# Nanobody substitutions against an Actinomycetes ketosteroid isomerase-related protein

Target sequence: MTTESSKTLALDFLQHHLASDQWILDNVHDDFEMSYEHDPGTFPRAGMPPLSKANLRSFGETARAIWGTGEGAVRQTPYGLVIAEGDHVAVQVFVTGTTPGGKQLNNRTAFFFEIKDGQVHRVRLHEDTAYIMKNWGDEVEDLDDNRVE

Starting nanobody, numbered sequentially along the chain: DVQLVESGGGLVQPGGSLRLSCAASGRTSSIFAMGWFRQAPGKAREFVVAIINGVSISDAVSLEGRFTISRDNAKNTVYLQINSLRPEDTAVYYCASLVKLLGLMVNFPQSMDYWGQGTLVTVSS

Every structure and effect on binding described here comes from computation, not experiment.

## Leu101 to Phe and Leu104 to Phe

What is the expected binding outcome of changing Leu101 and Leu104, both in the binder's CDR3, to Phe? Probably diminished binding, so the starting nanobody remains the working design.

Phe101 meets the same target residues as leucine did: Ile66, Trp67 and Trp136. Phe104 keeps the target's Leu18, Phe59, Trp67 and Val74 and adds Val95. However, binder residues 99 and 100 lose backbone hydrogen bonds to the target, while residue 102 gains one. The bulkier rings may nudge the loop out of place.

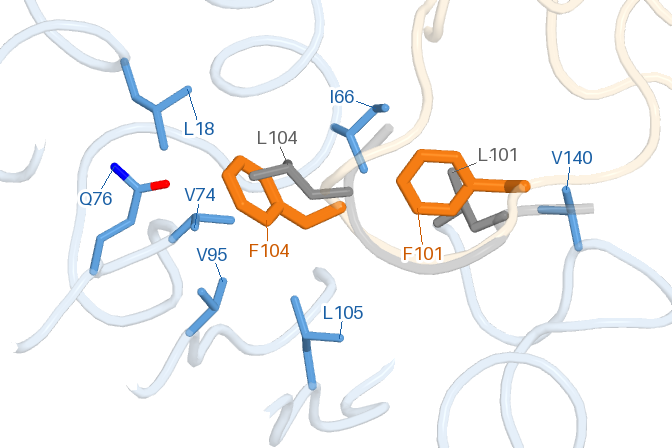
Leu101 to Phe and Leu104 to Phe near target Leu18, Ile66 and Val74, with old side chains gray, new ones orange and target residues blue. In every panel, a dashed line is a polar contact in that particular model; the text counts only contacts that most of the models share.

## Asn53 to Arg and Lys100 to Arg

Are Asn53 to Arg in CDR2 and Lys100 to Arg in CDR3 predicted to compromise recognition of the target? No, recognition improves, and this candidate becomes the working design.

Arg53 keeps asparagine's hydrogen bond to the backbone of target Ala65, adds one to Ile66, and reaches target Pro100 and Asp145. Arg100 gives up a backbone hydrogen bond to target Arg45 but touches Asp138 as well as Glu139. Long, positive side chains plausibly suit this acidic stretch, though neither substitution can be credited alone.

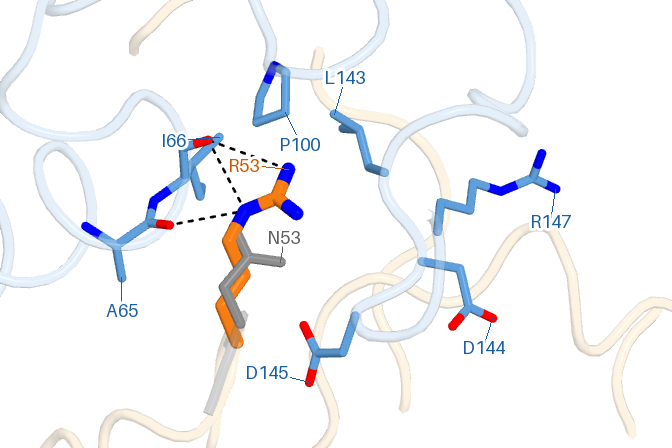
Asn53 to Arg beside target Ala65, Ile66 and Asp145.

## Ile57 to Ser and Gln110 to Ile

With Ile57 to Ser in CDR2 and Gln110 to Ile in CDR3, is the candidate a stronger or weaker predicted binder than the working design? Much weaker, and it is dropped.

Ile57 lay against target Ser58, Glu61 and Thr62, and Gln110 against target Met48 and Pro49. Serine would cover less of that helix, but the candidate has no reliable modelled placement, so its contacts are unknown.

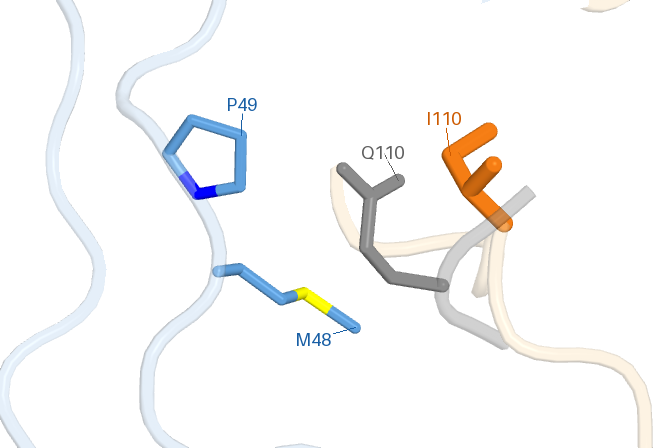
Gln110 to Ile near target Met48 and Pro49, overlaid on the earlier pose.

## Leu101 to Phe and Leu104 to Val

True or false: Leu101 to Phe with Leu104 to Val strengthens predicted binding. False; binding gets far weaker, and both leucines stay.

In the working design, Leu101 touches target Ile66 and Trp136, and Leu104 touches target Phe59 and Val74. The candidate cannot be placed with confidence. Both substitutions remain hydrophobic, which suggests that shape matters here too.

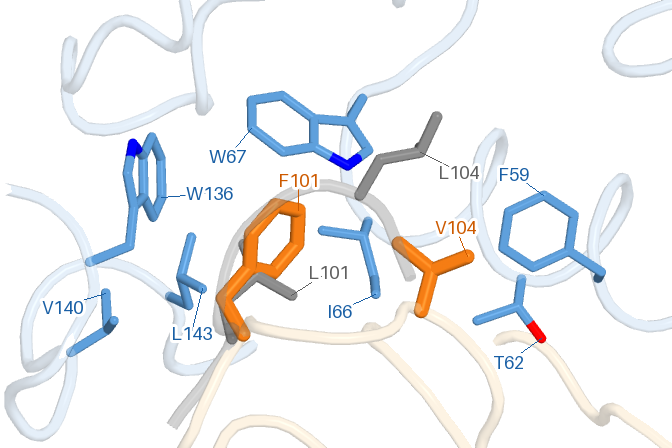
Leu101 to Phe and Leu104 to Val near target Phe59, Ile66 and Trp136, overlaid on the earlier pose.

## Thr28 to Lys and Val55 to Leu

What should be expected from Thr28 to Lys in CDR1 and Val55 to Leu in CDR2? Probably diminished binding, so neither is kept.

Position 28 makes no consistent target contact either way, and Leu55 touches target Ala65 as valine did. Elsewhere, the binder loses Arg27's salt bridge to target Glu141 and Ser30's hydrogen bond to target Glu139. The substituted residues' own contacts do not explain the decline.

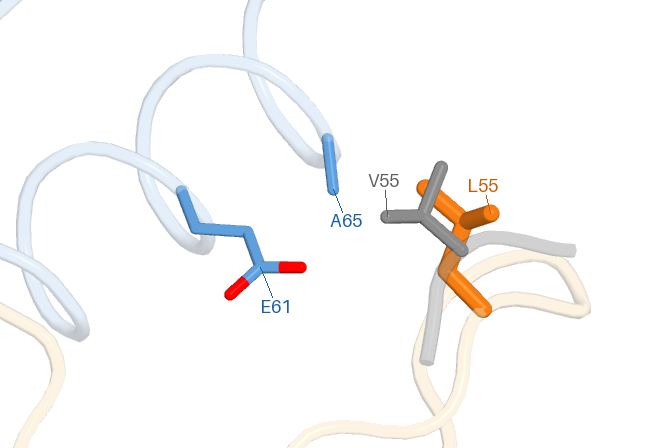
Val55 to Leu beside target Glu61 and Ala65.

## Ile57 to Met and Val106 to Tyr

Do Ile57 to Met and Val106 to Tyr, the latter in CDR3, compromise modelled recognition? Yes, severely, and the working design stands.

Both original side chains rested on the target helix at Thr62. Flexible methionine may fit it less well, or tyrosine may be too large, but no dependable pose emerges to distinguish these possibilities.

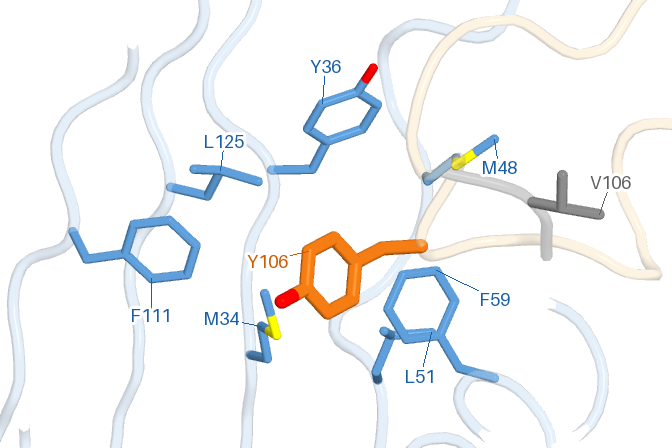
Val106 to Tyr near target Met48, Leu51 and Phe59, overlaid on the earlier pose.

## Leu101 to Lys and Leu102 to Gly

Is the candidate with Leu101 to Lys and Leu102 to Gly predicted to bind more strongly or more weakly? Far more weakly, so it is set aside.

Leu101 covered target Ile66 and Trp136, while Leu102 covered target Pro44, Arg45 and Ile132. The new binding geometry is unresolved. Putting a charge against a nonpolar patch and deleting the neighboring side chain would both plausibly be costly.

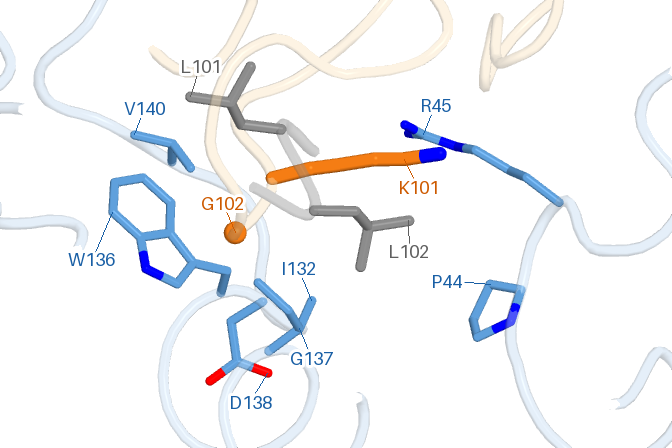
Leu101 to Lys and Leu102 to Gly near target Pro44, Ile132 and Trp136, overlaid on the earlier pose.

## Val99 to Thr and Asn107 to Trp

True or false: Val99 to Thr and Asn107 to Trp, both in CDR3, strengthen predicted binding. True, binding improves, and both join the working design.

Threonine resembles valine in shape but carries a hydroxyl. It preserves the backbone pairing with target Val140 and adds a hydrogen bond to Glu139. Asn107 touched target Met48 and Leu51; Trp107 instead rests on target Thr62 and hydrogen-bonds to it, while binder Val106 takes over the vacated patch. These gains apparently outweigh the loss of the Arg27 salt bridge and Ser30 hydrogen bond.

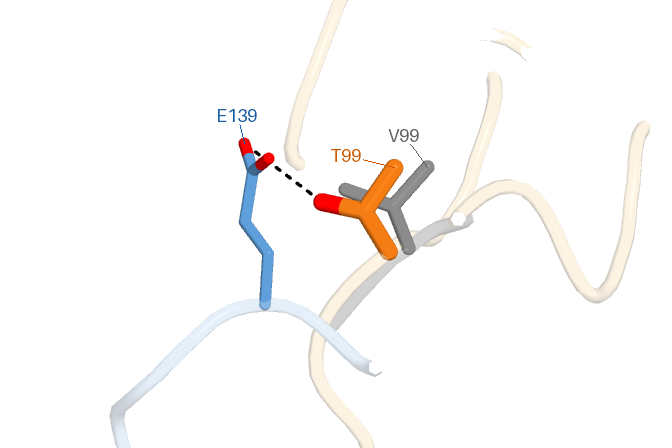
Val99 to Thr beside target Glu139.

## Arg53 to Tyr and Ile57 to Phe

What is the expected outcome of Arg53 to Tyr with Ile57 to Phe? Probably diminished binding, and neither is carried forward.

Arg53 hydrogen-bonded to the backbone of target Ile66 and touched Asp145; Tyr53 lies against target Leu143 and Arg147 instead. Phe57 keeps target Glu61 but trades Ser58 for Thr62 and Ala65. The new aromatic contacts may not make up for the lost hydrogen bond and charge.

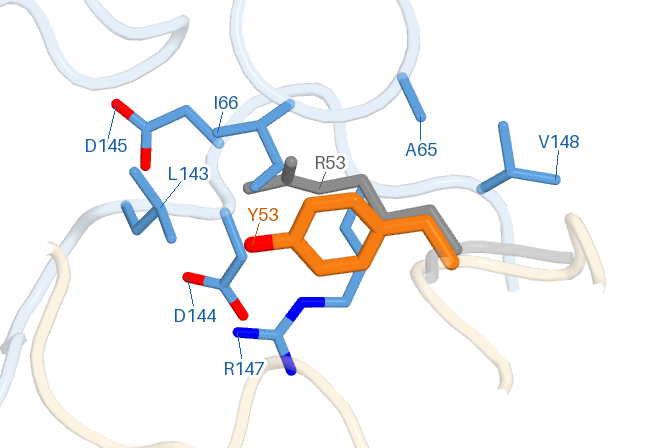
Arg53 to Tyr near target Ile66, Leu143, Asp145 and Arg147.

## Leu102 to Pro and Leu104 to Ile

Are Leu102 to Pro and Leu104 to Ile predicted to compromise recognition? Yes, so the working design is unchanged.

Leu102 touched target Pro44 and Ile132 and made backbone hydrogen bonds to Arg45 and Trp136. Pro102, which has no backbone NH to donate, only grazes target Arg45. Ile104 leaves the target's Phe59, Trp67, Val74 and Leu105 for Tyr36 and Met48, suggesting that the loop's tip has lost its seat.

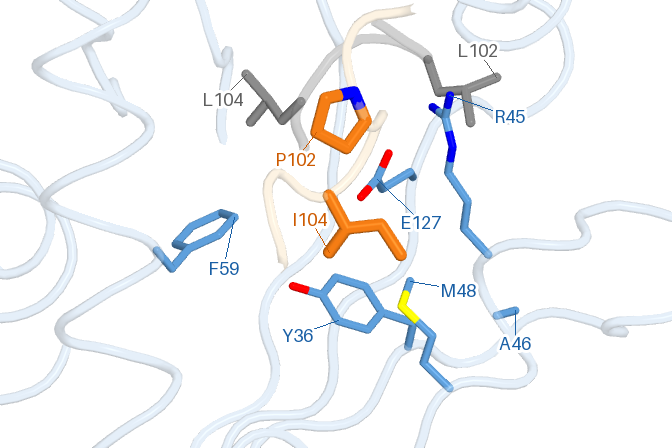
Leu102 to Pro and Leu104 to Ile near target Tyr36, Arg45 and Met48, with the old binder overlaid on the new pose.

## Leu102 to Tyr and Gly103 to Pro

Does Leu102 to Tyr with Gly103 to Pro give a stronger or weaker predicted binder? Stronger, and it becomes the working design.

Tyr102 loses leucine's backbone hydrogen bonds but spreads across target Pro44, Ile132, Trp136 and Gly137. Gly103 made only glancing contact, whereas Pro103 sits against target Leu105 and Trp136 and accepts a backbone hydrogen bond from Arg45. Binder Arg100 and Leu101 also gain hydrogen bonds to the backbone of target Gly137. Proline may stiffen a useful turn while tyrosine adds surface, but their contributions cannot be separated.

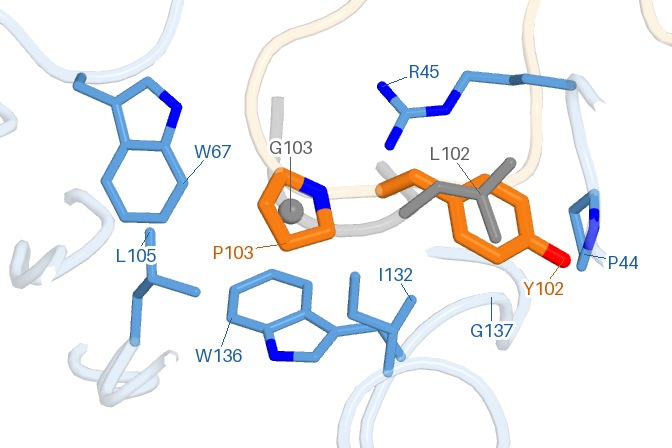
Leu102 to Tyr and Gly103 to Pro among target Pro44, Arg45, Leu105 and Trp136.

## Ser30 to Gly and Arg100 to Leu

True or false: Ser30 to Gly in CDR1 with Arg100 to Leu strengthens modelled binding. False; binding gets much weaker, and both are discarded.

Ser30 touched target Glu139, while Gly30 merely brushes Val140. Leu100 still meets target Asp138 and Glu139 but offers them no positive charge. Binder positions 100 and 101 both lose their hydrogen bonds to target Gly137, which probably loosens the loop.

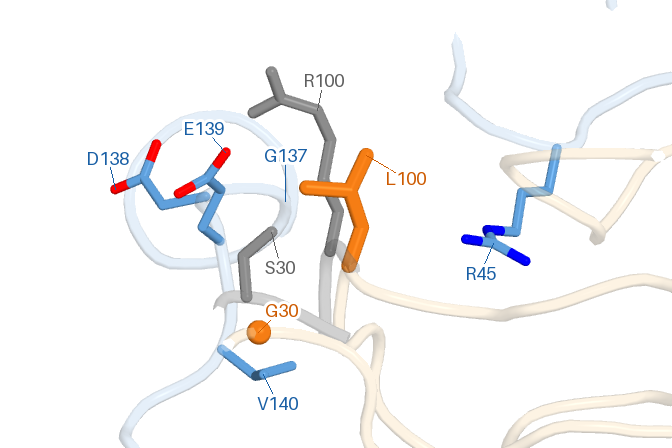
Ser30 to Gly and Arg100 to Leu near target Gly137, Asp138, Glu139 and Val140.

## Ile31 to Leu and Arg100 to Lys

What is expected of Ile31 to Leu in CDR1 with Arg100 to Lys? Probably diminished binding, so the working design stays.

Position 31 only skims the target near Arg147 in either form. Lys100 keeps the charge and touches target Gly137, but loses the hydrogen bond there and the contacts with Asp138 and Glu139. Arginine's broad guanidinium group seems to offer more than charge alone.

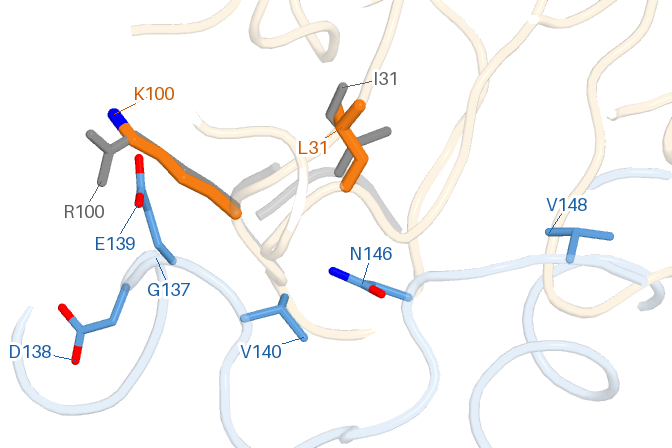
Ile31 to Leu and Arg100 to Lys near target Gly137, Asp138, Glu139 and Asn146.

## Val55 to Ile and Arg100 to Ala

Do Val55 to Ile and Arg100 to Ala compromise predicted recognition? Yes, greatly, and neither is adopted.

Ile55 retains the contact with target Ala65. Ala100 loses the hydrogen bond and scarcely reaches target Gly137, Asp138 and Glu139, and binder Leu104 loses target Val74. Position 100 is the likelier cause, since both uncharged replacements accompany large declines, against a smaller one with lysine.

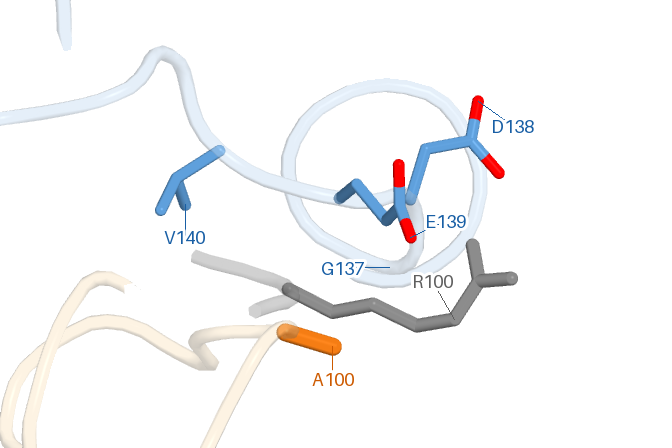
Arg100 to Ala beside target Gly137, Asp138 and Glu139.

## Thr99 to Asp and Leu101 to Thr

Is the candidate with Thr99 to Asp and Leu101 to Thr a stronger or weaker predicted binder? Much weaker, so it is not kept.

The binder shifts on the target. Asp99 loses threonine's backbone pairing with target Val140, perhaps because nearby acidic residues repel it. The smaller, polar Thr101 loses target Trp136 and the Gly137 hydrogen bond, and hardly meets Ile66.

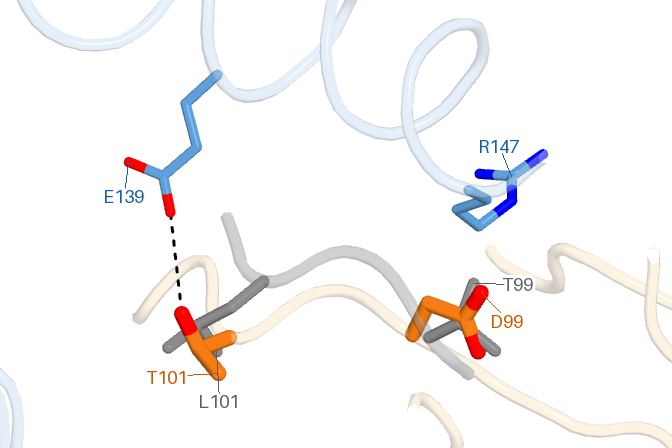
Thr99 to Asp and Leu101 to Thr with target Glu139 and Arg147, the old binder overlaid on the new pose.

## The resulting design

The best design carries Asn53 to Arg, Val99 to Thr, Lys100 to Arg, Leu102 to Tyr, Gly103 to Pro and Asn107 to Trp. Its interface is confidently modelled, and its predicted binding is far better than the starting nanobody's.

Its sequence: DVQLVESGGGLVQPGGSLRLSCAASGRTSSIFAMGWFRQAPGKAREFVVAIIRGVSISDAVSLEGRFTISRDNAKNTVYLQINSLRPEDTAVYYCASLTRLYPLMVWFPQSMDYWGQGTLVTVSS

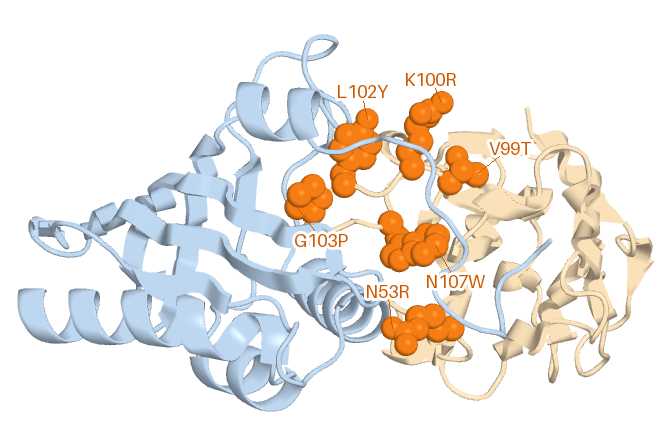
The final complex, with the target pale blue, the binder pale orange and side chains that differ from the start as orange spheres.

## What the predictions favor

Because substitutions came in pairs, single-position preferences are inferences. CDR3 carries most of the interface, and the predictions favor a well-fitted hydrophobic tip: binder Leu101 against target Ile66 and Trp136, Tyr102 against Pro44 and Ile132, Pro103 against Leu105 and Trp136, and Leu104 against Phe59 and Val74. Compact binder Val106 covers target Met48 and Leu51, and Trp107 hydrogen-bonds to Thr62.

The target's acidic tail appears to favor arginine, with binder Arg100 at Gly137 to Glu139 and Arg53 forming a salt bridge to Asp144. Small, neutral Thr99 in the binder pairs with the backbone of target Val140, and branched Ile57 fits the target helix at Ser58 and Glu61.

The predictions argue against negative charge at binder position 99, loss of arginine at 53 or 100, glycine or proline at 102, and replacement of Ile57, Leu101 or Leu104, even with other hydrophobic residues.